The target is the phosphocarrier protein HPr from Bacillota.

Target sequence: MIQFQVTVMVEGGLHARPAALLVNRAAQSQSKITLNKGDKQADGRSILGIMTLGVSQGDSLTVRVEGSDEEHVAEVIQQMFSHSL

Starting minibinder sequence: ERRREERERAKKRRESIRAFKQIAAEGLRLLRGRREVRENGDGDPELVERYNRQLADYFNAFAIARAQHVREFGFSPELLRVIIAFRREVARN

Folding the sequences together gives this model.
């Protein structure tokens, strides 16, 4: 299990497009992905869940990745939050 | 007990429909933006291509949201109306 924090730099937060990018990446992985903002939690495969977290630009999230490809998936997710969202 | 579960499921379904409408609205804004670049000048090919890449990601978001909604709640007249309206606007742009 790998756990790390990311800061959301996307203008508008985790709205429809960035949420779908995360869901699409999660669907390609063999790991369970969980996002936390404070007490709120979302399944990384649920676009509604991610959008409902209420994430704004500048917010911090905790990401948890657990599975056979967790190291690769964690690296990809970190890069997505840094560059691609 | 059963009635409480039905109310909570109905609430989640309405929230999913709202999210779906939001996804559609974001996609339509991108379509209009691309149309403006194409129509109001010689569209900068790089700017048009950036819209195309964003639209591809957005269409994927729409497909994911539809599949997840249908899996959890099934089809409904409200969902179908949103899908049909969105497809019409895509065809126009």
């Amino acid at each position: 299990m790998i756990q790390f924090q990311v800061t959301v730099m996307v203008e508008g937060g985790l709205h429809a497009r960035p949420a779908a990018l995360l869901v699409n990446r999660a669907a390609q992985s063999q790991s369970k992905i969980t996002l936390n903002k404070g007490d709120k939690q979302a399944d990384g495969r649920s676009i509604l869940g991610i959008m409902t977290l209420g994430v704004s630009q500048g917010d911090s999230l905790t990401v948890r990745v657990e599975g056979s490809d967790e190291e690769h998936v964690a690296e990809v997710i970190q890069q997505m939050f840094s560059h691609s969202l | 007990e059963r009635r409480r579960e039905e109310r909570e499921r109905a609430k989640k379904r309405r929230e999913s429909i709202r999210a779906f409408k939001q996804i559609a609205a974001e996609g339509l804004r991108l379509l209009r933006g691309r149309r403006e670049v194409r129509e109001n000048g010689d569209g900068d090919p790089e700017l048009v291509e950036r819209y195309n890449r964003q639209l591809a990601d957005y269409f994927n978001a729409f497909a994911i949201a539809r599949a997840q909604h249908v899996r959890e709640f099934g089809f409904s007249p409200e969902l179908l109306r949103v899908i049909i309206a969105f497809r019409r606007e895509v065809a126009r742009n």

All structures and binding outcomes described here come from computation, and none has been measured.

The first mutant changes the binder's alanine 19 to isoleucine, glutamate 26 to leucine and isoleucine 64 to leucine. Originally, Ala19 contacts target Met51, Glu26 lies against target His15 and Ala16 and hydrogen-bonds to the histidine, and Ile64 meets target Val23 and Ile47. With these edits, binding is predicted to weaken greatly, and the starting design remains the current lead. No reliable binding arrangement emerges. Leucine cannot make the glutamate's hydrogen bond, which is a possible cause, but the three effects cannot be separated.

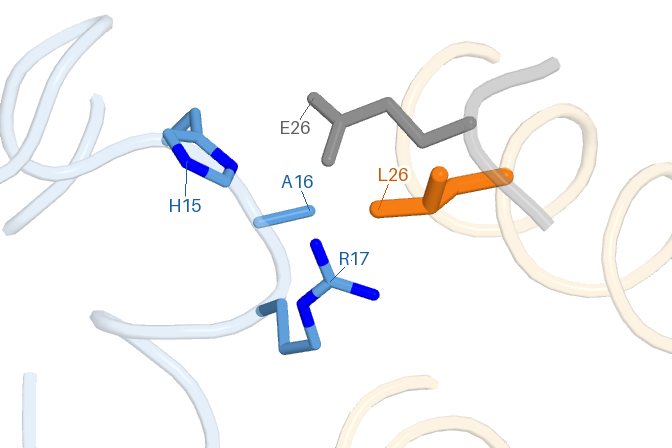
Glutamate 26 to leucine near target His15, Ala16 and Arg17, with the old side chain in gray, the new one in orange and target residues in blue. Each close-up shows one of several predicted models, with close polar atoms joined by dashes; a bond that most other predictions lack is treated as absent in the text.

The next mutant changes glutamine 22 to asparagine, glutamate 26 to isoleucine and isoleucine 64 to valine. The original residues touch target Met51, His15 and Ala16, and Val23 and Ile47, respectively. This variant is expected to fall far short of the current lead. Its placement on the target is uncertain. Two side chains become shorter and the third loses its polar tip, so several contacts may suffer together.

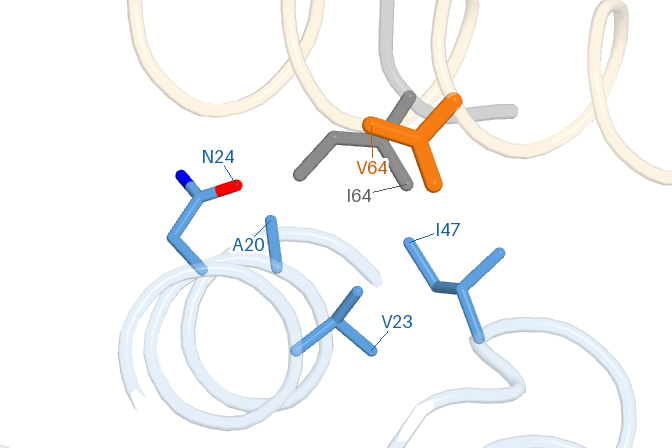
Isoleucine 64 to valine, with target Ala20, Val23, Asn24 and Ile47.

Glutamate 26 to aspartate shortens the binder's partner for target His15, and comes with alanine 65 to serine, where the alanine grazes target Ile47. The binder carrying both edits greatly underperforms the current lead in predicted binding. The complex cannot be modelled with confidence. Aspartate keeps the negative charge but may lack the reach, and the serine could also contribute.

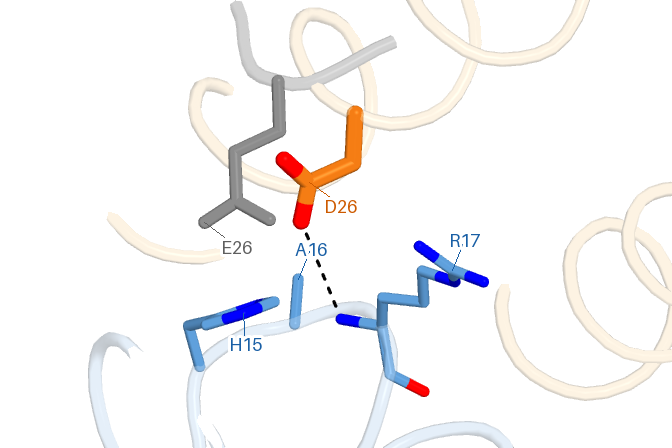
Glutamate 26 to aspartate, with target His15, Ala16 and Arg17.

Alanine 65 to serine is then tested alone, at the same light contact with target Ile47. With this edit, binding is predicted to weaken, though less than with the pair. Again there is no dependable pose. A hydroxyl probably suits this nonpolar neighbor poorly, and serine favors a helix less than alanine does.

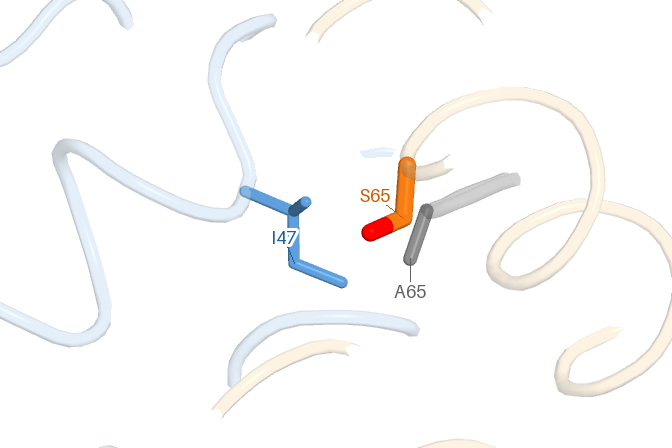
Alanine 65 to serine, beside target Ile47.

Another single edit, alanine 19 to isoleucine, enlarges a residue in the binder's first helix that touches target Met51. The mutant is expected to surpass the current lead by a wide margin and takes its place. Ile19 keeps the Met51 contact and also reaches target Leu48, while binder Asp57 loses its contact with target Leu21. The larger side chain probably buries more of the nonpolar surface on this target helix. The result also suggests that the first mutant's decline arose from its other edits or from the combination.

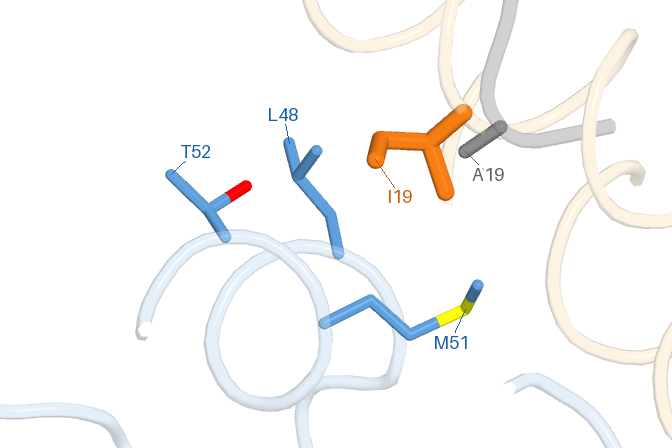
Alanine 19 to isoleucine, with target Leu48, Met51 and Thr52.

On the Ile19 background, tyrosine 58 to leucine is paired with alanine 65 to valine. Tyr58 hydrogen-bonds to target His15 and rests against Ala16 and Arg17, while Ala65 only brushes target Ile47. This binder is computed to bind far less well than the current lead. Leu58 retains only Arg17, and Val65 presses more closely on Ile47. Some contacts form elsewhere, but binder Gln22 and Ile23 leave target Met51, and binder Glu26 loses a hydrogen bond to the target's Ala16 backbone. The missing hydroxyl and the added bulk at 65 are both plausible causes.

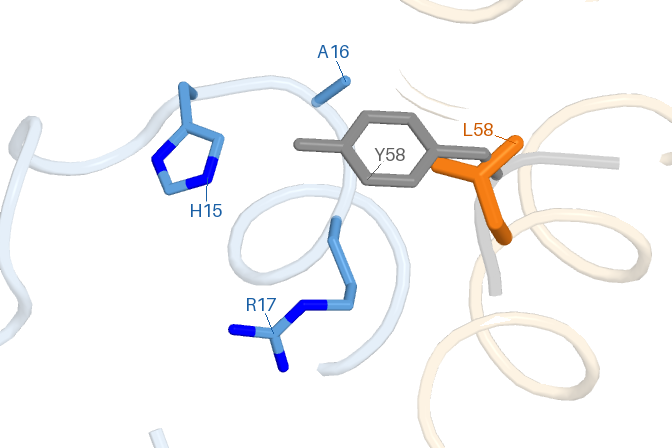
Tyrosine 58 to leucine, with target His15, Ala16 and Arg17.

The following mutant changes aspartate 57 to glutamine and glutamine 68 to glutamate. Asp57 forms a salt bridge with target Arg17, and Gln68 touches target Ser46 and hydrogen-bonds to the backbone of Arg45 and Ile47. With both edits, predicted binding drops sharply, and the pair is discarded. Gln57 contacts target Leu21 instead of Arg17. Glu68 hydrogen-bonds to target Ser46 and the backbone of Ile47 and Leu48, but binder Glu26 loses its bond to target His15. The lost polar pairings may outweigh the new ones.

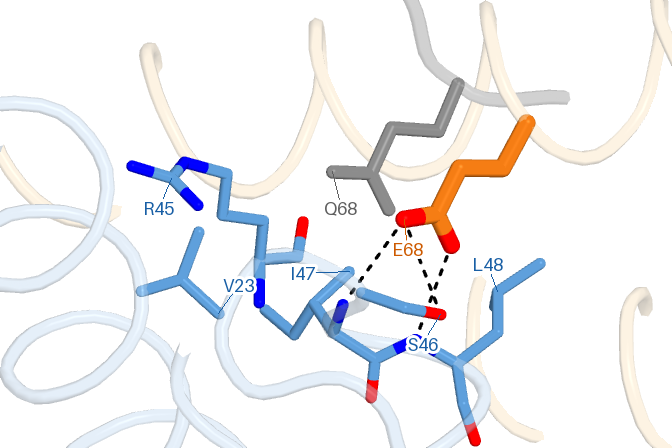
Glutamine 68 to glutamate, with target Val23, Arg45, Ser46, Ile47 and Leu48.

Alanine 65 to glycine removes the binder methyl group that grazes target Ile47. The mutant is expected to fall well short of the current lead. No trustworthy pose is obtained. Together with the serine result, this suggests that alanine supplies a small nonpolar contact, stability for the binder's second helix, or both.

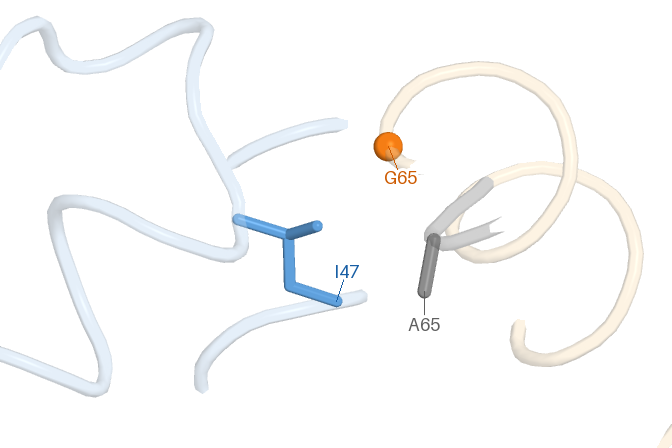
Alanine 65 to glycine, beside target Ile47.

Isoleucine 64 to leucine is next combined with glutamine 68 to glutamate. Ile64 lies against target Val23 and Ile47, and Gln68 engages the target from Arg45 to Ile47. The binder carrying this pair outperforms the current lead in predicted binding, and both edits are kept. Leu64 adds target Ala20 to the earlier contacts. Glu68 hydrogen-bonds to target Ser46 and the Ile47 backbone and touches Leu48. Binder Ala65 also meets Leu48, while Gln22 loses target Met51. A carboxylate generally suits the exposed backbone NH groups at the start of a helix, as at target Ile47, and leucine may fit the nonpolar patch better. Neither edit can be credited alone.

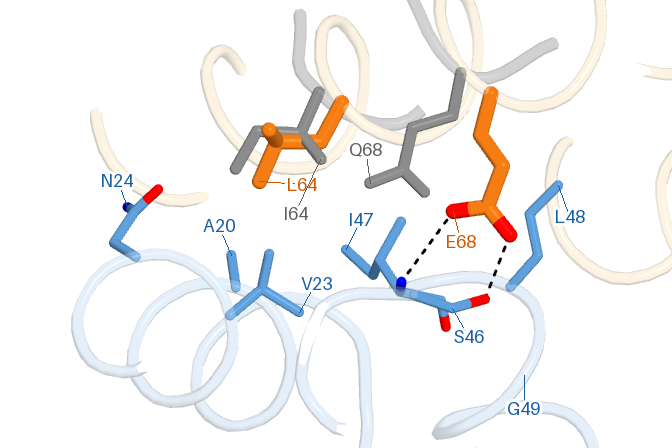
Glutamine 68 to glutamate and isoleucine 64 to leucine, with target Ala20, Val23, Asn24 and Ser46 through Gly49.

The next mutant changes isoleucine 19 to glutamine, leucine 28 to valine and leucine 79 to phenylalanine. Ile19 contacts target Leu48 and Met51, whereas the two leucines, in the first and third helices, have no consistent target partner. With these edits, binding is predicted to improve, and the mutant becomes the current lead. The binder shifts on the target. Gln19 stays against Leu48 and hydrogen-bonds to target Thr52, binder Phe20 and Ile23 gain Leu48, and Gln22 gains Thr52. On the other side, binder Ile23 leaves target Ala16 and Tyr58 loses its bond to target His15. Glutamine may suit the boundary between nonpolar Leu48 and polar Thr52, though Val28 and Phe79, still without steady target contacts, could act through the binder's fold.

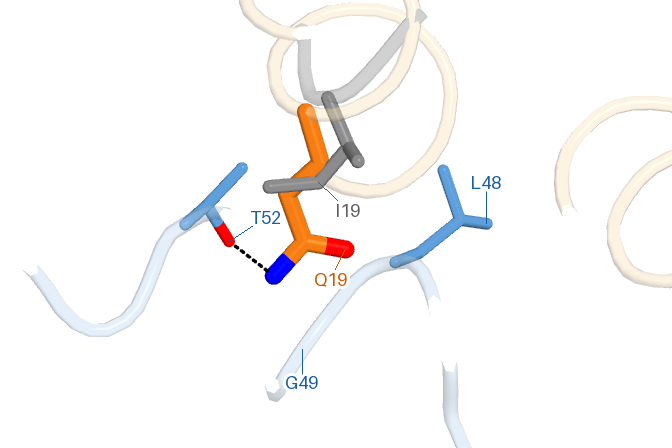
Isoleucine 19 to glutamine, with target Leu48, Gly49 and Thr52 and the old binder superimposed on the new pose.

Asparagine 60 to arginine and alanine 65 to leucine alter the second helix, where Asn60 skims target Ala20 and Ala65 sits against target Leu48. This mutant is expected to trail the current lead by a wide margin. Its binding position is unresolved. Leucine may crowd a space that fits alanine, and arginine could be repelled by target Arg17.

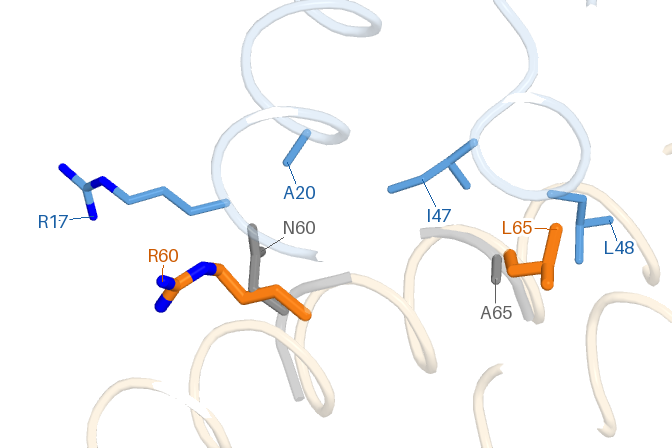
Alanine 65 to leucine and asparagine 60 to arginine, superimposed on the earlier design's pose, with target Arg17, Ala20, Ile47 and Leu48.

Glutamine 19 to alanine is paired with aspartate 57 to glutamine. Gln19 touches target Leu48 and hydrogen-bonds to Thr52, and Asp57 holds the salt bridge to target Arg17. The resulting binder roughly matches the current lead in predicted binding and does not replace it. Ala19 keeps only Leu48, and Gln57 touches Arg17 without a charge pair. Binder Ile23 trades target Leu48 and Thr52 for Ala16 and Ile47, and Glu26 regains its bond to target His15. These contacts may compensate for the two lost polar interactions.

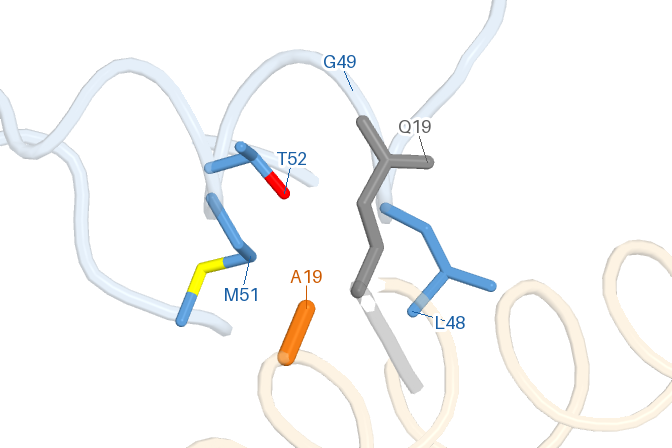
Glutamine 19 to alanine, with target Leu48, Gly49, Met51 and Thr52.

Three edits then fall in the first helix: serine 16 to leucine, glutamine 22 to asparagine and isoleucine 23 to tryptophan. Ser16 lightly touches target Leu48, Gln22 contacts target Thr52, and Ile23 spans Leu48, Met51 and Thr52. With these edits, binding is predicted to weaken greatly. Leu16 makes only marginal contacts, Asn22 has no steady partner, and Trp23 keeps Leu48 and Met51 but not Thr52. Binder Gln19 loses both of its partners, suggesting that the bulkier side chains hold this helix away from the target.

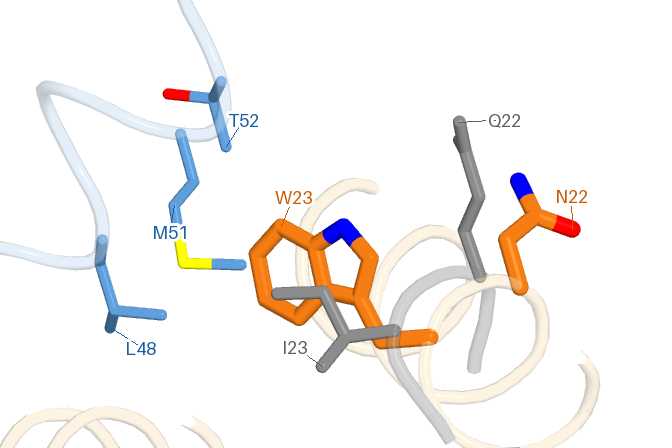
Isoleucine 23 to tryptophan and glutamine 22 to asparagine, with target Leu48, Met51 and Thr52 and the old binder superimposed on the new pose.

Another mutant changes serine 16 to alanine, glutamine 22 to arginine and asparagine 60 to threonine. Gln22 rests on target Thr52, while Ser16 and Asn60 graze target Leu48 and Ala20, respectively. It is expected to fall far below the current lead. In a shifted pose, binder Ala16 still grazes Leu48, Arg22 finds no lasting partner, and Thr60 brushes target Asn24. Binder Gln19 and Phe20 leave Leu48, and the Thr52 hydrogen bond disappears. Regained contacts with target His15 and Ala16 apparently do not compensate here.

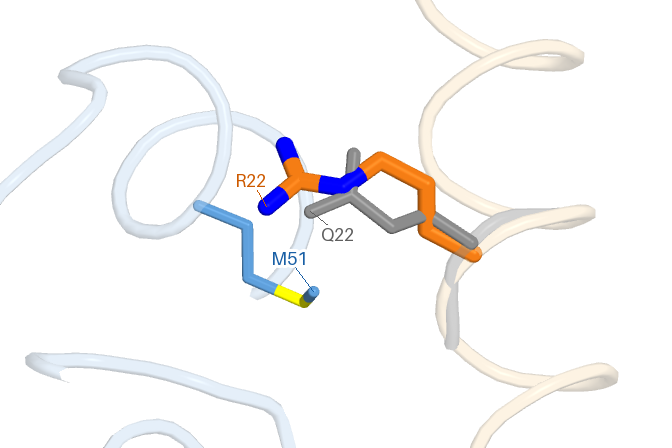
Glutamine 22 to arginine, with target Met51 and the old binder superimposed on the new pose.

Serine 16 to threonine is combined with isoleucine 23 to glutamine and glutamate 26 to isoleucine. Ser16 brushes target Leu48, Ile23 covers Leu48, Met51 and Thr52, and Glu26 has no steady contact in the current lead. This binder greatly underperforms the current lead in predicted binding. No convincing complex forms in the model. A polar amide on the largely nonpolar patch beneath Ile23 is a likely cause, although that edit is not isolated.

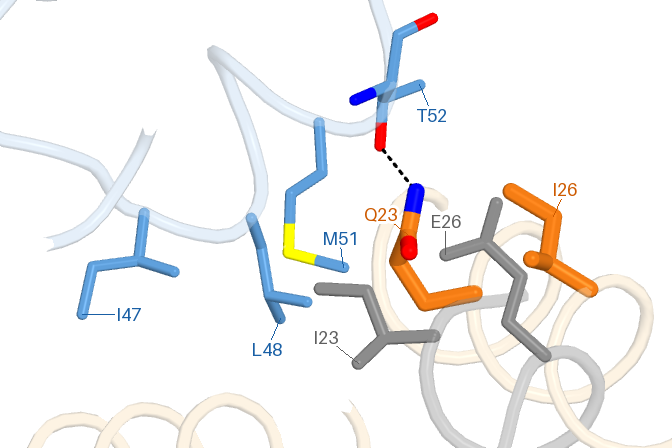
Isoleucine 23 to glutamine and glutamate 26 to isoleucine, with target Ile47, Leu48, Met51 and Thr52.

Aspartate 57 to glutamine is now tested alone, neutralizing the binder's salt-bridge partner for target Arg17. With this edit, binding is predicted to weaken sharply. Gln57 still touches Arg17, but the pose shifts: binder Gln19 and Phe20 leave target Leu48, Gln19 loses its bond to Thr52, and contacts with target His15 and Ala16 return. The salt bridge probably helps hold the current lead's orientation. Its loss is tolerated when position 19 is alanine, so its value appears to depend on context, for reasons the contacts do not settle.

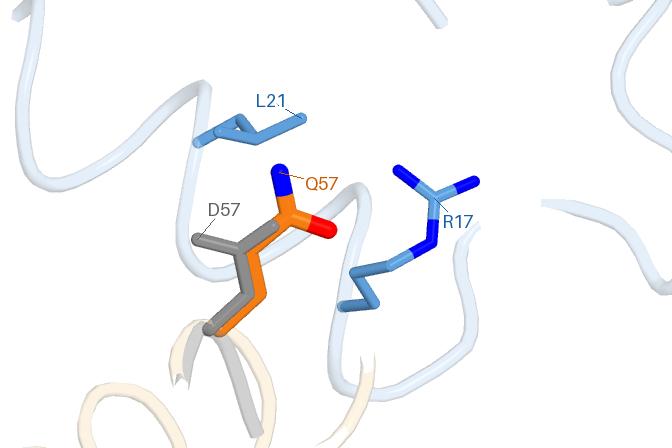
Aspartate 57 to glutamine, with target Arg17 and Leu21 and the old binder superimposed on the new pose.

A further mutant changes glutamine 19 to arginine, tyrosine 58 to phenylalanine and leucine 64 to glutamine. Gln19 engages target Leu48 and Thr52, Tyr58 grazes target Ala16, and Leu64 contacts target Ala20 and Ile47. The variant is expected to fall far short of the current lead. It yields no reliable pose. Placing a charge beside Leu48 and an amide beside Ile47 may disrupt both nonpolar contacts.

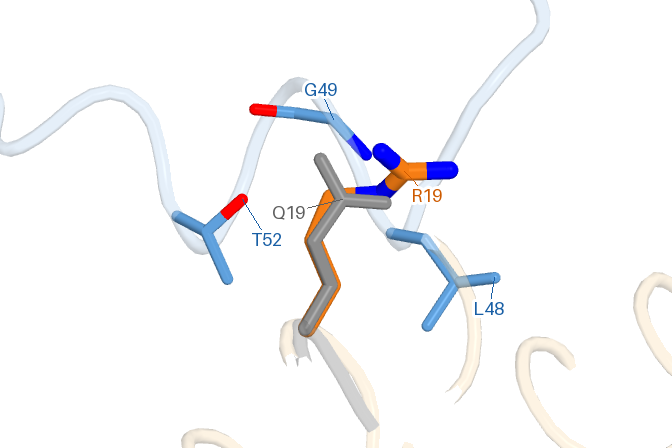
Glutamine 19 to arginine, superimposed on the earlier design's pose, with target Leu48, Gly49 and Thr52.

The best design overall differs from the start by Gln19, Val28, Leu64, Glu68 and Phe79. It is predicted to bind far better than the starting design, and its interface is modelled with confidence.

Final sequence: ERRREERERAKKRRESIRQFKQIAAEGVRLLRGRREVRENGDGDPELVERYNRQLADYFNAFALARAEHVREFGFSPEFLRVIIAFRREVARN

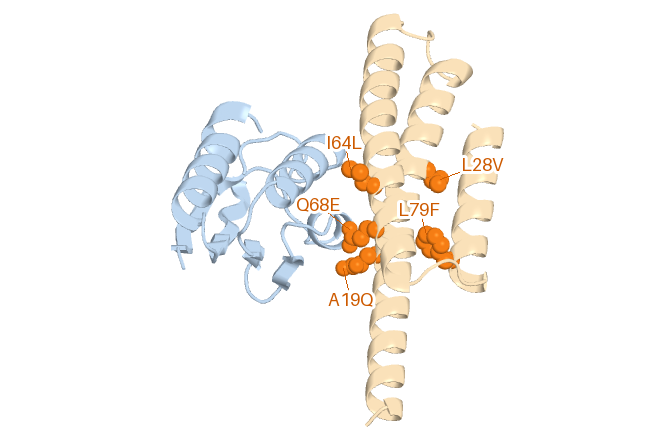
The final complex, with the target in pale blue, the binder in pale orange and side chains that differ from the start as orange spheres.

The predictions favor a binder that covers the target's nonpolar surface around Ile47, Leu48 and Met51 and makes polar contacts at its edges. In the binder's first helix, Phe20 and Ile23 provide nonpolar cover for target Leu48, with Ile23 also reaching Met51 and Thr52. Position 19 can use isoleucine against Leu48 and Met51 or, in the final pose, glutamine bonded to Thr52, which Gln22 also touches. In the second helix, the favored residues are alanine at 61 against target Ala16 and Met51, leucine at 64 against Ala20 and Ile47, and alanine at 65 against Leu48. Two acidic residues flank them, with Asp57 paired to target Arg17 and Glu68 bonded to target Ser46 and the adjoining backbone.

The clearest edits to avoid, each predicted to weaken binding on its own, are serine or glycine at 65 and glutamine at 57 when Gln19 is present. The predictions also disfavor larger residues at 65, tryptophan or glutamine at 23, glutamine at 64, arginine at 19, and replacements of Gln22, Glu26, Tyr58 or Asn60, although that evidence comes only from mutants with several edits.